An antibody Fv against a Geodermatophilaceae monooxygenase

The starting design is an antibody Fv modelled against the antibiotic biosynthesis monooxygenase of a Geodermatophilaceae bacterium, where it lies across a helical stretch and the loop and strand that follow.

Target sequence: MIIVLAQASARPEHRDALAEALTRASVTSRNDPGCLAYSFHSDVEDANAFTSIERWENREDLDAHLATPHVAELIGGLQGKVTGPPVITVYEVSSSSVVG

Starting design: VH: DVQLVESGGGLVQPGGSRKLSCAASGFTFSDYGMHWVRQAPEMGLEWVAYITYNGSIKYYGDTVKGRFTISRDNPKNTLFLQMTSLRSEDTAMYYCARNLNQLLPFDQDMDYWGQGTSVTVSS VL: NIMLTQSPSSLAVSAGERVTMSCKSTQSLDDPGSPGVFPAWYQQKPGQSPKLLIYWLDTRASGVPDRFTGSGSGTDFTLTINSVQPEDLAVYYCHQSHPPATFGGGTKLEIK

Modelled complex:
């Protein structure tokens, strides 16, 4: 099981358009094989900063997701709307448990 | 420090074969996609091949497709280019390069390059 | 395949001058549904390996001076050097990374 954080900052004039695109990407991505959870979040201290929190069954399913046409369309649509390239970090989970 | 060191070049006859190696150090090799890029004498750059971090996906330039095979041995931190059916137009300096490792199958920029190894295809 | 055409093929300027060079693609690089690739720029000094300058259209690579800027949209992209230094003598290549990845033919910059 792996966790993924994808981070990007909107240019202010495109913030709402980006948020809408990320919402649609979340809906589509949840249907990809091996997706256990997928959501984008806006930073409460910086409304232009967005972070995805994703859980994937395994790395192969994440790699397949990243190769889909709908991810390519999302990334192609980011040009001009973000202040820099997205930063994506993958965490391989060795163990997890619920508190309480 | 990131270092990439190519080897295995030299003189080869047309129709021959050669296997290039690229030894990587200073970073976690198995986290990064890798490239081969070549440059013929006094010419521009030509992208040759790409391999994903785990070797599952490979892409080739049209001029080498079917003749060259990119591969990697992650435990040994080594990238390879197996060249077959060599032609005079394959004469070039061959560079290995590390993928920048940004988001995605479409971001294949190269942040670190080796010094190159020269291949000459001549009778 | 996406082809890249760079212009001019060479130019010469005095140190301190502003330089602009062009890269044109055969397909849009920034439309929805396009390949989703953003141009990069590489510098190759005489006798050296290429070095990444700019990626993701306008992001400078680590250690690249702020006099280097990238810009453009659609099929038209530009590298600008705002105050050329003697060490900027090089060939500059634009690059797109949608497979198969391609380079432009290069622009040779000389310092008078």
């Amino acid at each position: 099981m792996i966790i993924v954080l994808a981070q990007a900052s909107a240019r202010p004039e495109h913030r709402d358009a980006l948020a809408e695109a990320l919402t649609r990407a979340s809906v589509t991505s949840r249907n990809d094989p091996g997706c256990l959870a997928y959501s984008f979040h806006s930073d409460v201290e910086d409304a232009n900063a967005f972070t995805s929190i994703e859980r994937w069954e395994n790395r192969e399913d994440l790699d397949a997701h990243l190769a889909t046409p709908h991810v390519a369309e999302l990334i192609g649509g980011l040009q001009g709307k973000v202040t820099g390239p997205p930063v994506i970090t993958v965490y391989e989970v060795s163990s997890s448990s619920v508190v309480g | 420090d990131v270092q990439l060191v190519e080897s295995g070049g030299g003189l080869v006859q047309p129709g021959g074969s050669r296997k290039l190696s690229c030894a990587a150090s200073g970073f976690t090799f198995s986290d990064y996609g890798m490239h081969w890029v070549r440059q013929a004498p006094e010419m521009g750059l030509e992208w040759v091949a790409y391999i994903t971090y785990n070797g599952s996906i490979k892409y080739y330039g049209d001029t080498v497709k079917g003749r060259f095979t990119i591969s990697r041995d992650n435990p040994k931190n080594t990238l390879f280019l197996q060249m077959t059916s060599l032609r005079s137009e394959d004469t070039a300096m061959y560079y290995c390069a590390r993928n920048l490792n940004q988001l995605l199958p479409f971001d294949q920029d190269m942040d670190y390059w080796g010094q190159g190894t020269s291949v000459t295809v001549s009778s | 395949n996406i082809m890249l055409t760079q212009s001019p093929s060479s130019l010469a300027v005095s140190a301190g001058e502003r330089v602009t060079m062009s890269c044109k693609s055969t397909q849009s690089l920034d439309d929805p549904g396009s390949p989703g690739v953003f141009p990069a720029w590489y510098q190759q000094k005489p006798g050296q390996s290429p070095k990444l300058l700019i990626y993701w259209l306008d992001t400078r690579a680590s250690g690249v001076p702020d006099r280097f800027t990238g810009s453009g949209s659609g099929t038209d992209f530009t590298l600008t050097i705002n105050s050329v230094q003697p060490e900027d003598l090089a060939v500059y290549y634009c690059h797109q990374s949608h497979p198969p990845a391609t380079f432009g033919g290069g622009t040779k910059l000389e310092i008078k």

All structures and binding effects here are computed estimates, which only experiment could confirm. Numbering is sequential along each chain rather than by an antibody scheme. Binder residues are marked heavy or light, and unmarked residues belong to the target.

At one end, heavy Y53 in CDR-H2 hydrogen-bonds to R59 and D63. CDR-H3 supplies a hydrophobic middle, with heavy L103 on I88, heavy L104 on I75, heavy P105 on L66 and A67, and heavy F106 on A72. Light F38 meets Q79, light Y55 rests on P85, light W56 covers G84, P85 and P86, and light D58 forms a salt bridge with R11. Each candidate is made from the best design so far, called the parent, and compared with it.

The first candidate combines heavy Y53D with light D30Y, and predicted binding is reduced. The heavy tyrosine bonds to R59 and D63, whereas light D30 only grazes Q79. No reliable pose emerges, but a short aspartate plausibly loses the ring's reach and brings negative charge toward D63.

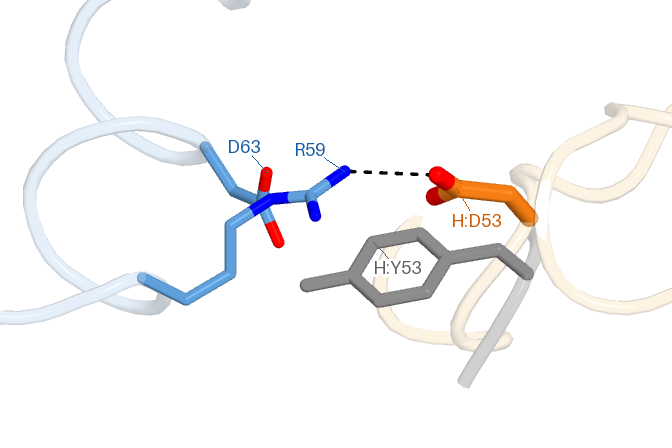
Heavy Y53D is shown by target R59 and D63, with the old side chain gray, the new one orange and target residues blue. In every panel, a dashed line is a polar contact in that particular model; some don't hold up in repeat predictions, and the text doesn't count them.

With heavy Y53N/P105F, predicted binding is also reduced. The pair removes both the tyrosine and the proline lying against L66 and A67, and the new contacts are uncertain. Asparagine may be too short, or phenylalanine may disturb a loop shaped by proline.

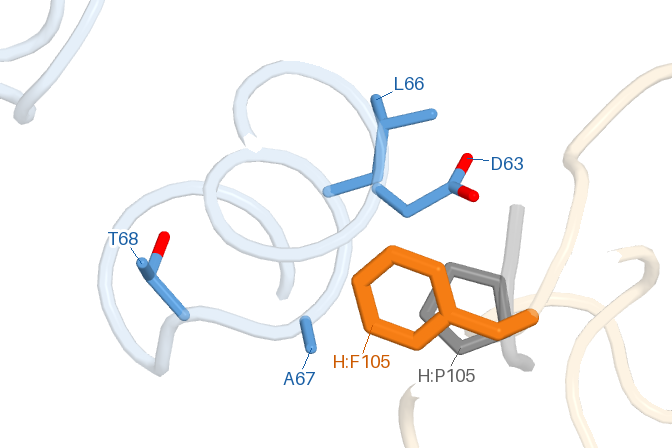
Heavy P105F is shown with target D63, L66, A67 and T68.

Heavy Q102G/L104I leaves predicted binding essentially unchanged, so the parent stays. The glutamine has no lasting contact, and the glycine only brushes I88. Isoleucine meets I75 as leucine does, consistent with an exchange between similar hydrophobic side chains.

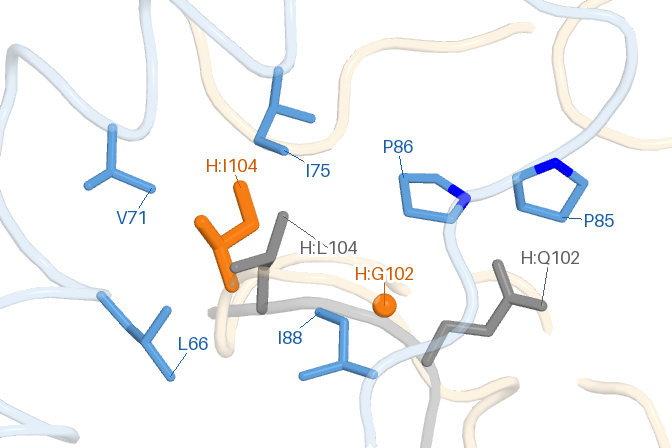
Heavy Q102G/L104I is shown near target L66, V71, I75 and I88.

Light W56Y/L57M, in CDR-L2, reduces predicted binding. The tryptophan covers G84 through P86, while its neighbour makes no steady contact. The candidate cannot be placed with confidence, though tyrosine's smaller ring may cover the glycine and prolines less well.

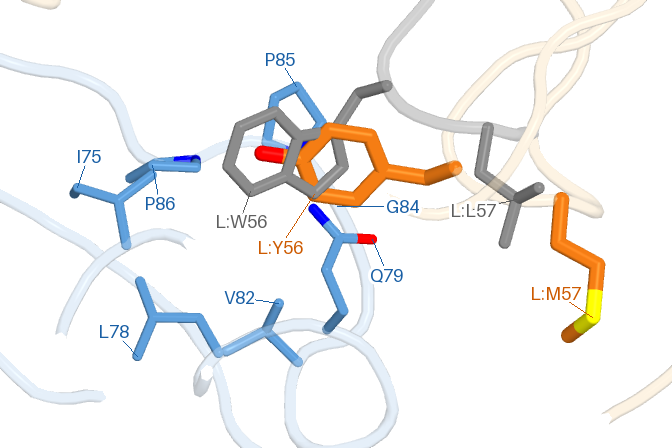
Light W56Y/L57M is shown by target Q79, G84, P85 and P86.

Heavy T52R with light L57F greatly improves predicted binding and becomes the parent. Where threonine makes no steady contact, arginine lies against D63 and hydrogen-bonds to its backbone, and its positive charge should suit this acidic spot. Light F57 only skims Q79. Elsewhere, heavy F106 gains V71, while heavy P105 loses L66 and light F38 loses Q79. The contacts point toward arginine, but this pair alone cannot assign the credit.

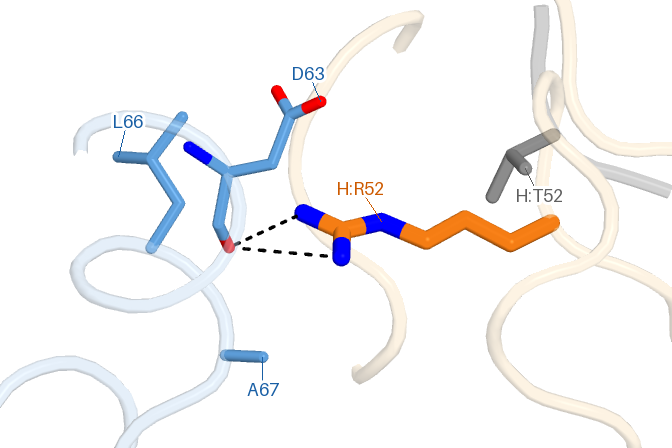
Heavy T52R is shown with target D63, L66 and A67.

For heavy R52N/L104I, predicted binding is reduced. Asparagine no longer holds D63, and nearby heavy N54 loses its own hydrogen bond there. Isoleucine keeps I75 and I88 but gives up L66, and neighbouring CDR-H3 contacts loosen. Since heavy L104I is tolerated in the earlier pair, losing arginine is the likelier cause.

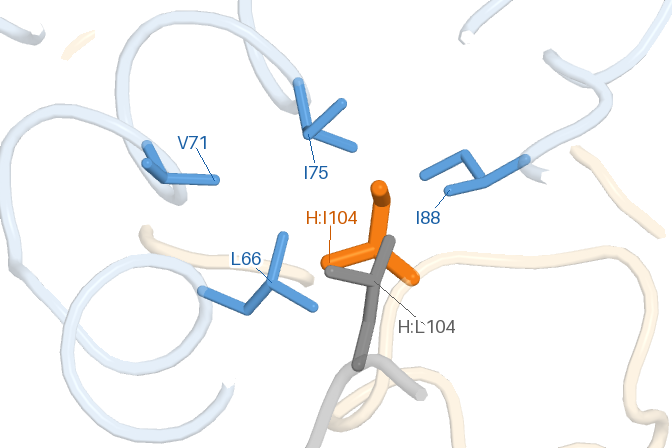
Heavy L104I is shown among target L66, V71, I75 and I88.

Heavy L104G on its own sharply reduces predicted binding. In the parent, this leucine sits among L66, I75 and I88. Glycine yields no dependable pose, probably because it leaves that hydrophobic patch uncovered and makes the loop more flexible.

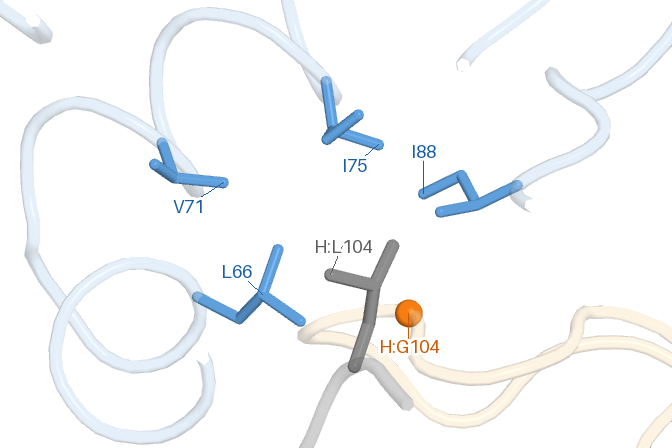
Heavy L104G is shown among target L66, V71, I75 and I88.

Light L29F/H98F improves predicted binding, and both substitutions are carried forward. In CDR-L1, light L29 meets Q79 through a backbone hydrogen bond, and phenylalanine brings packing against that residue. In CDR-L3, light F98 just reaches A72, where histidine has no steady contact. Light F57 also gains G80, although heavy L103 loses L66. Better coverage around Q79 may explain the gain, but neither substitution is isolated.

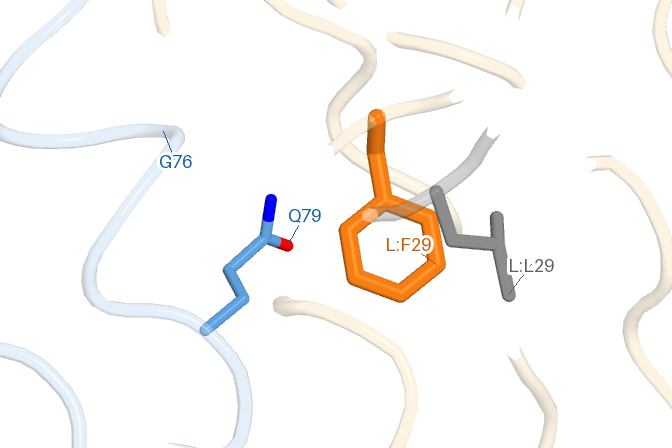
Light L29F is shown beside target G76 and Q79.

Heavy R52N/L103F reduces predicted binding. Again the D63 hydrogen bonds from heavy R52 and heavy N54 disappear. Phenylalanine keeps leucine's contact with V90 but trades I88 for R59. The repeated loss at D63 suggests a shared cause, though the ring may contribute.

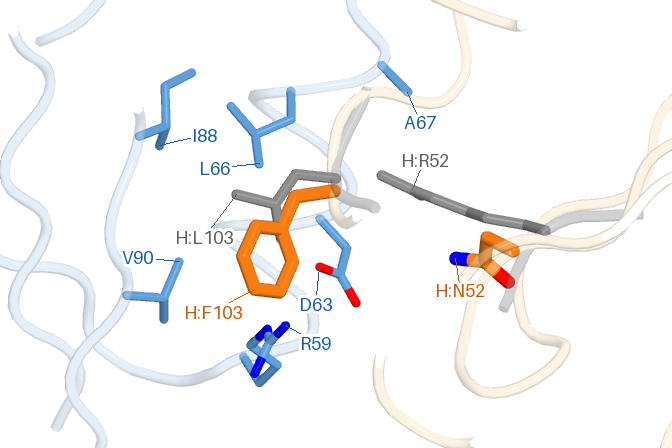
Heavy R52N/L103F is shown with target R59, D63, I88 and V90.

The reversion light F57L leaves predicted binding about unchanged, and the parent keeps phenylalanine. Packing against Q79 and G80 fades to a glancing touch at little cost, which suggests that heavy T52R supplies most of the earlier joint gain.

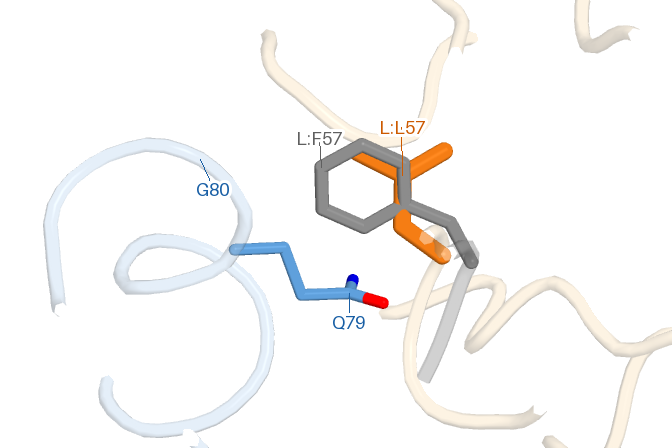
Light F57L is shown beside target Q79 and G80.

When heavy Y53Q is paired with light P32D, predicted binding is greatly reduced, and the pose is uncertain. Glutamine can form hydrogen bonds but lacks the rigid ring that rests on D63. The light proline lies at the edge of E73, where aspartate could be repelled, so either change may contribute.

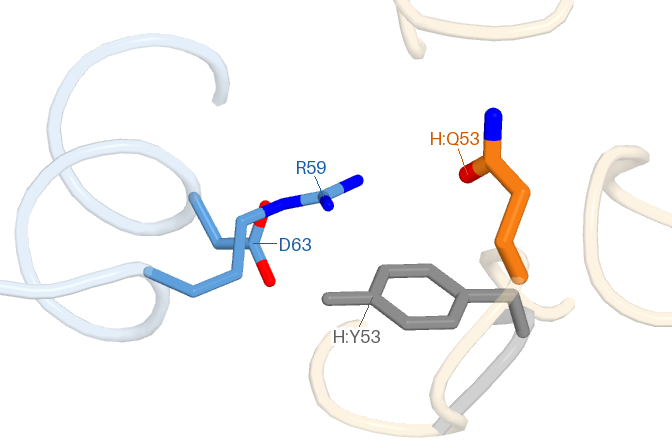
Heavy Y53Q is shown with target R59 and D63.

Heavy R52E strongly reduces predicted binding. Glutamate puts a negative charge beside D63 in place of arginine's hydrogen bond and packing. Heavy N54 also loses D63, and heavy L104 loses I75. Repulsion would explain why this costs more than either pair containing neutral asparagine here.

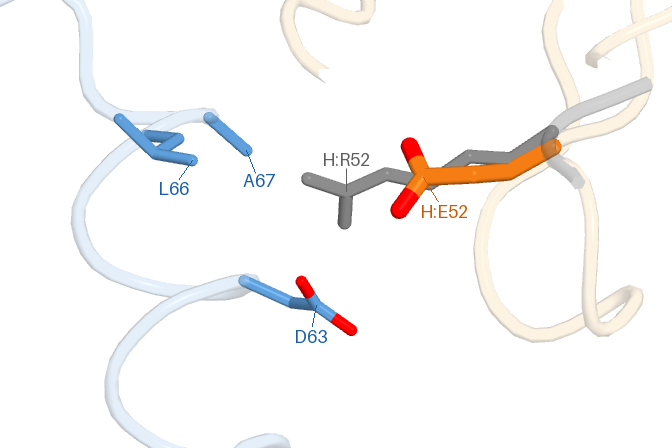
Heavy R52E is shown with target D63, L66 and A67.

With heavy L103F/L104M, predicted binding is much reduced. Phenylalanine again exchanges I88 for R59, while methionine keeps L66 but loses I75 and I88. Heavy F106 also shifts from V71 and I75 toward A67. Together the substitutions appear to unseat the hydrophobic middle, so shape probably matters as well as nonpolar character.

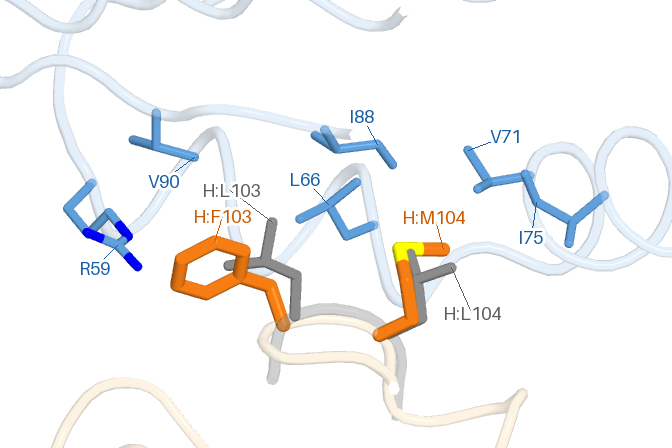
Heavy L103F/L104M is shown with target R59, L66, I75, I88 and V90.

Heavy L103A leaves predicted binding roughly unchanged and is not kept. Alanine gives up I88 and V90 and only grazes L66. Those leucine contacts seem dispensable, perhaps because heavy L104 also covers I88.

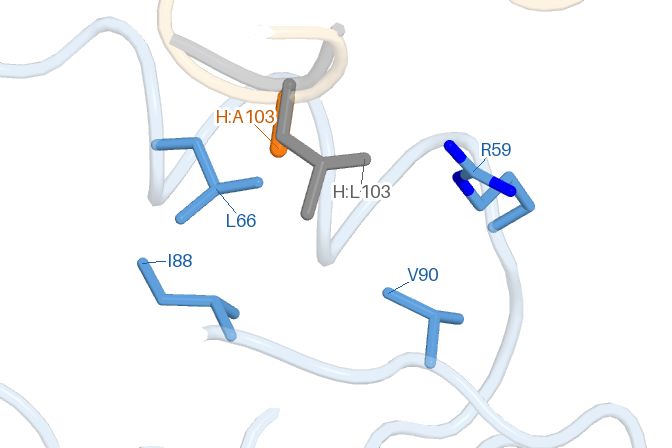
Heavy L103A is shown with target R59, L66, I88 and V90.

Heavy Y53S reduces predicted binding by a wide margin. This single substitution isolates the tyrosine. There is no trustworthy pose to inspect, but serine's hydroxyl presumably cannot reach R59 and D63 without the ring that carries it outward.

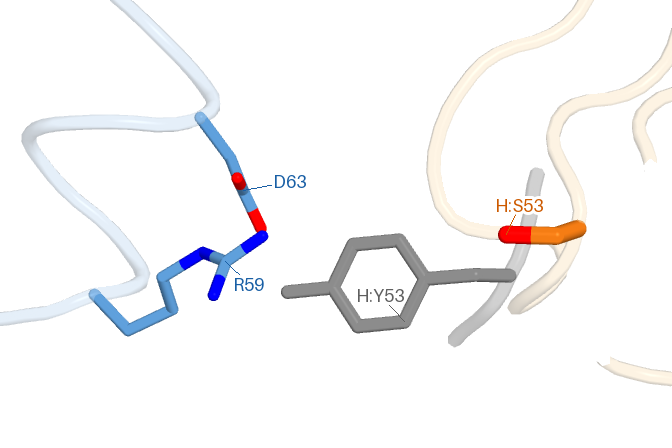
Heavy Y53S is shown with target R59 and D63.

Heavy D107W improves predicted binding and gives the next parent. The CDR-H3 aspartate has no stable contact, whereas tryptophan lies against I75, P85 and P86. Its broad ring probably extends the hydrophobic middle toward the prolines that light W56 also covers.

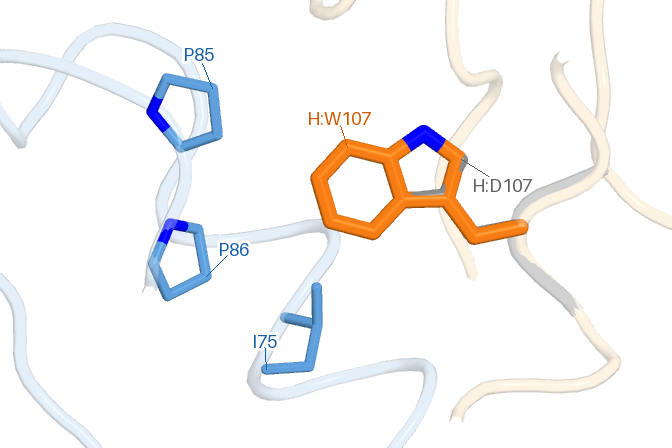
Heavy D107W is shown with target I75, P85 and P86.

For heavy F106Y with light G36D, predicted binding is reduced. Tyrosine keeps A72 and adds packing and a hydrogen bond to the backbone of A67, but leaves V71 and I75. In CDR-L1, aspartate loses glycine's faint touch on G76, and light F29 loses a backbone hydrogen bond to Q79. The new polar bond may not repay the lost packing, though the two substitutions cannot be separated.

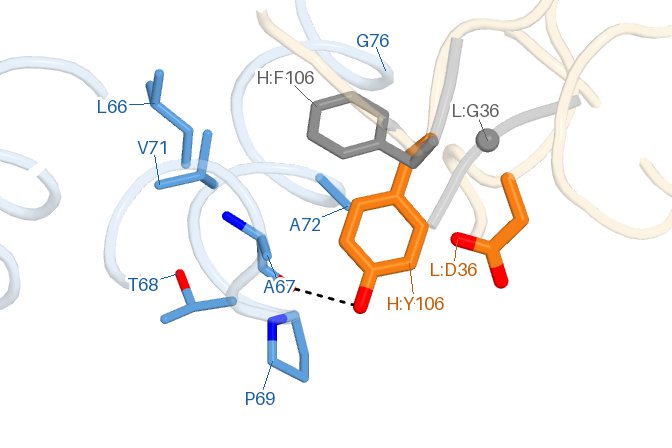
Heavy F106Y and light G36D are shown with target A67, V71, A72 and G76.

The best design overall carries heavy T52R/D107W and light L29F/L57F/H98F. Its predicted binding is greatly improved over the start, and its interface is modelled with confidence.

Final design: VH: DVQLVESGGGLVQPGGSRKLSCAASGFTFSDYGMHWVRQAPEMGLEWVAYIRYNGSIKYYGDTVKGRFTISRDNPKNTLFLQMTSLRSEDTAMYYCARNLNQLLPFWQDMDYWGQGTSVTVSS VL: NIMLTQSPSSLAVSAGERVTMSCKSTQSFDDPGSPGVFPAWYQQKPGQSPKLLIYWFDTRASGVPDRFTGSGSGTDFTLTINSVQPEDLAVYYCHQSFPPATFGGGTKLEIK

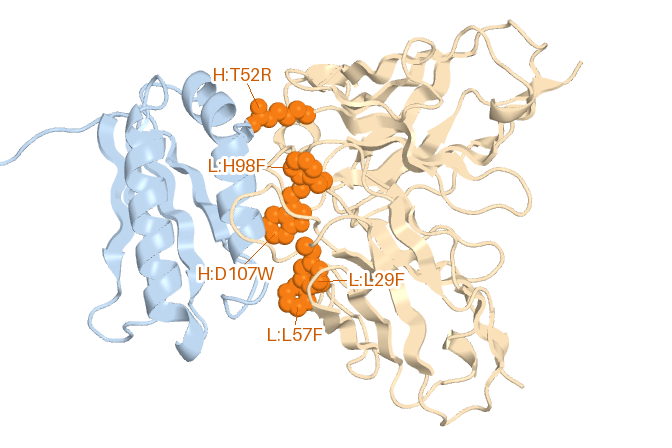
The whole final complex is shown with the target pale blue, the binder pale orange and side chains that differ from the start as orange spheres.

Against this target, the predictions favor a polar anchor at R59 and D63, with a long, positive arginine at heavy 52 and tyrosine at heavy 53, supported by heavy N54. Beside it they favor well-fitted hydrophobic side chains: a branched one such as leucine at heavy 104 for L66, I75 and I88, probably phenylalanine at heavy 106 for V71 and A72, and tryptophan at heavy 107 for I75 and the prolines. Tryptophan at light 56 and the phenylalanines at light 29 and 98 are also favored, on the evidence of paired substitutions only, while heavy 103 and light 57 tolerate smaller residues. The changes to avoid are negative charge near D63, smaller polar replacements for heavy Y53, and anything that removes heavy L104 or draws CDR-H3 away from I75.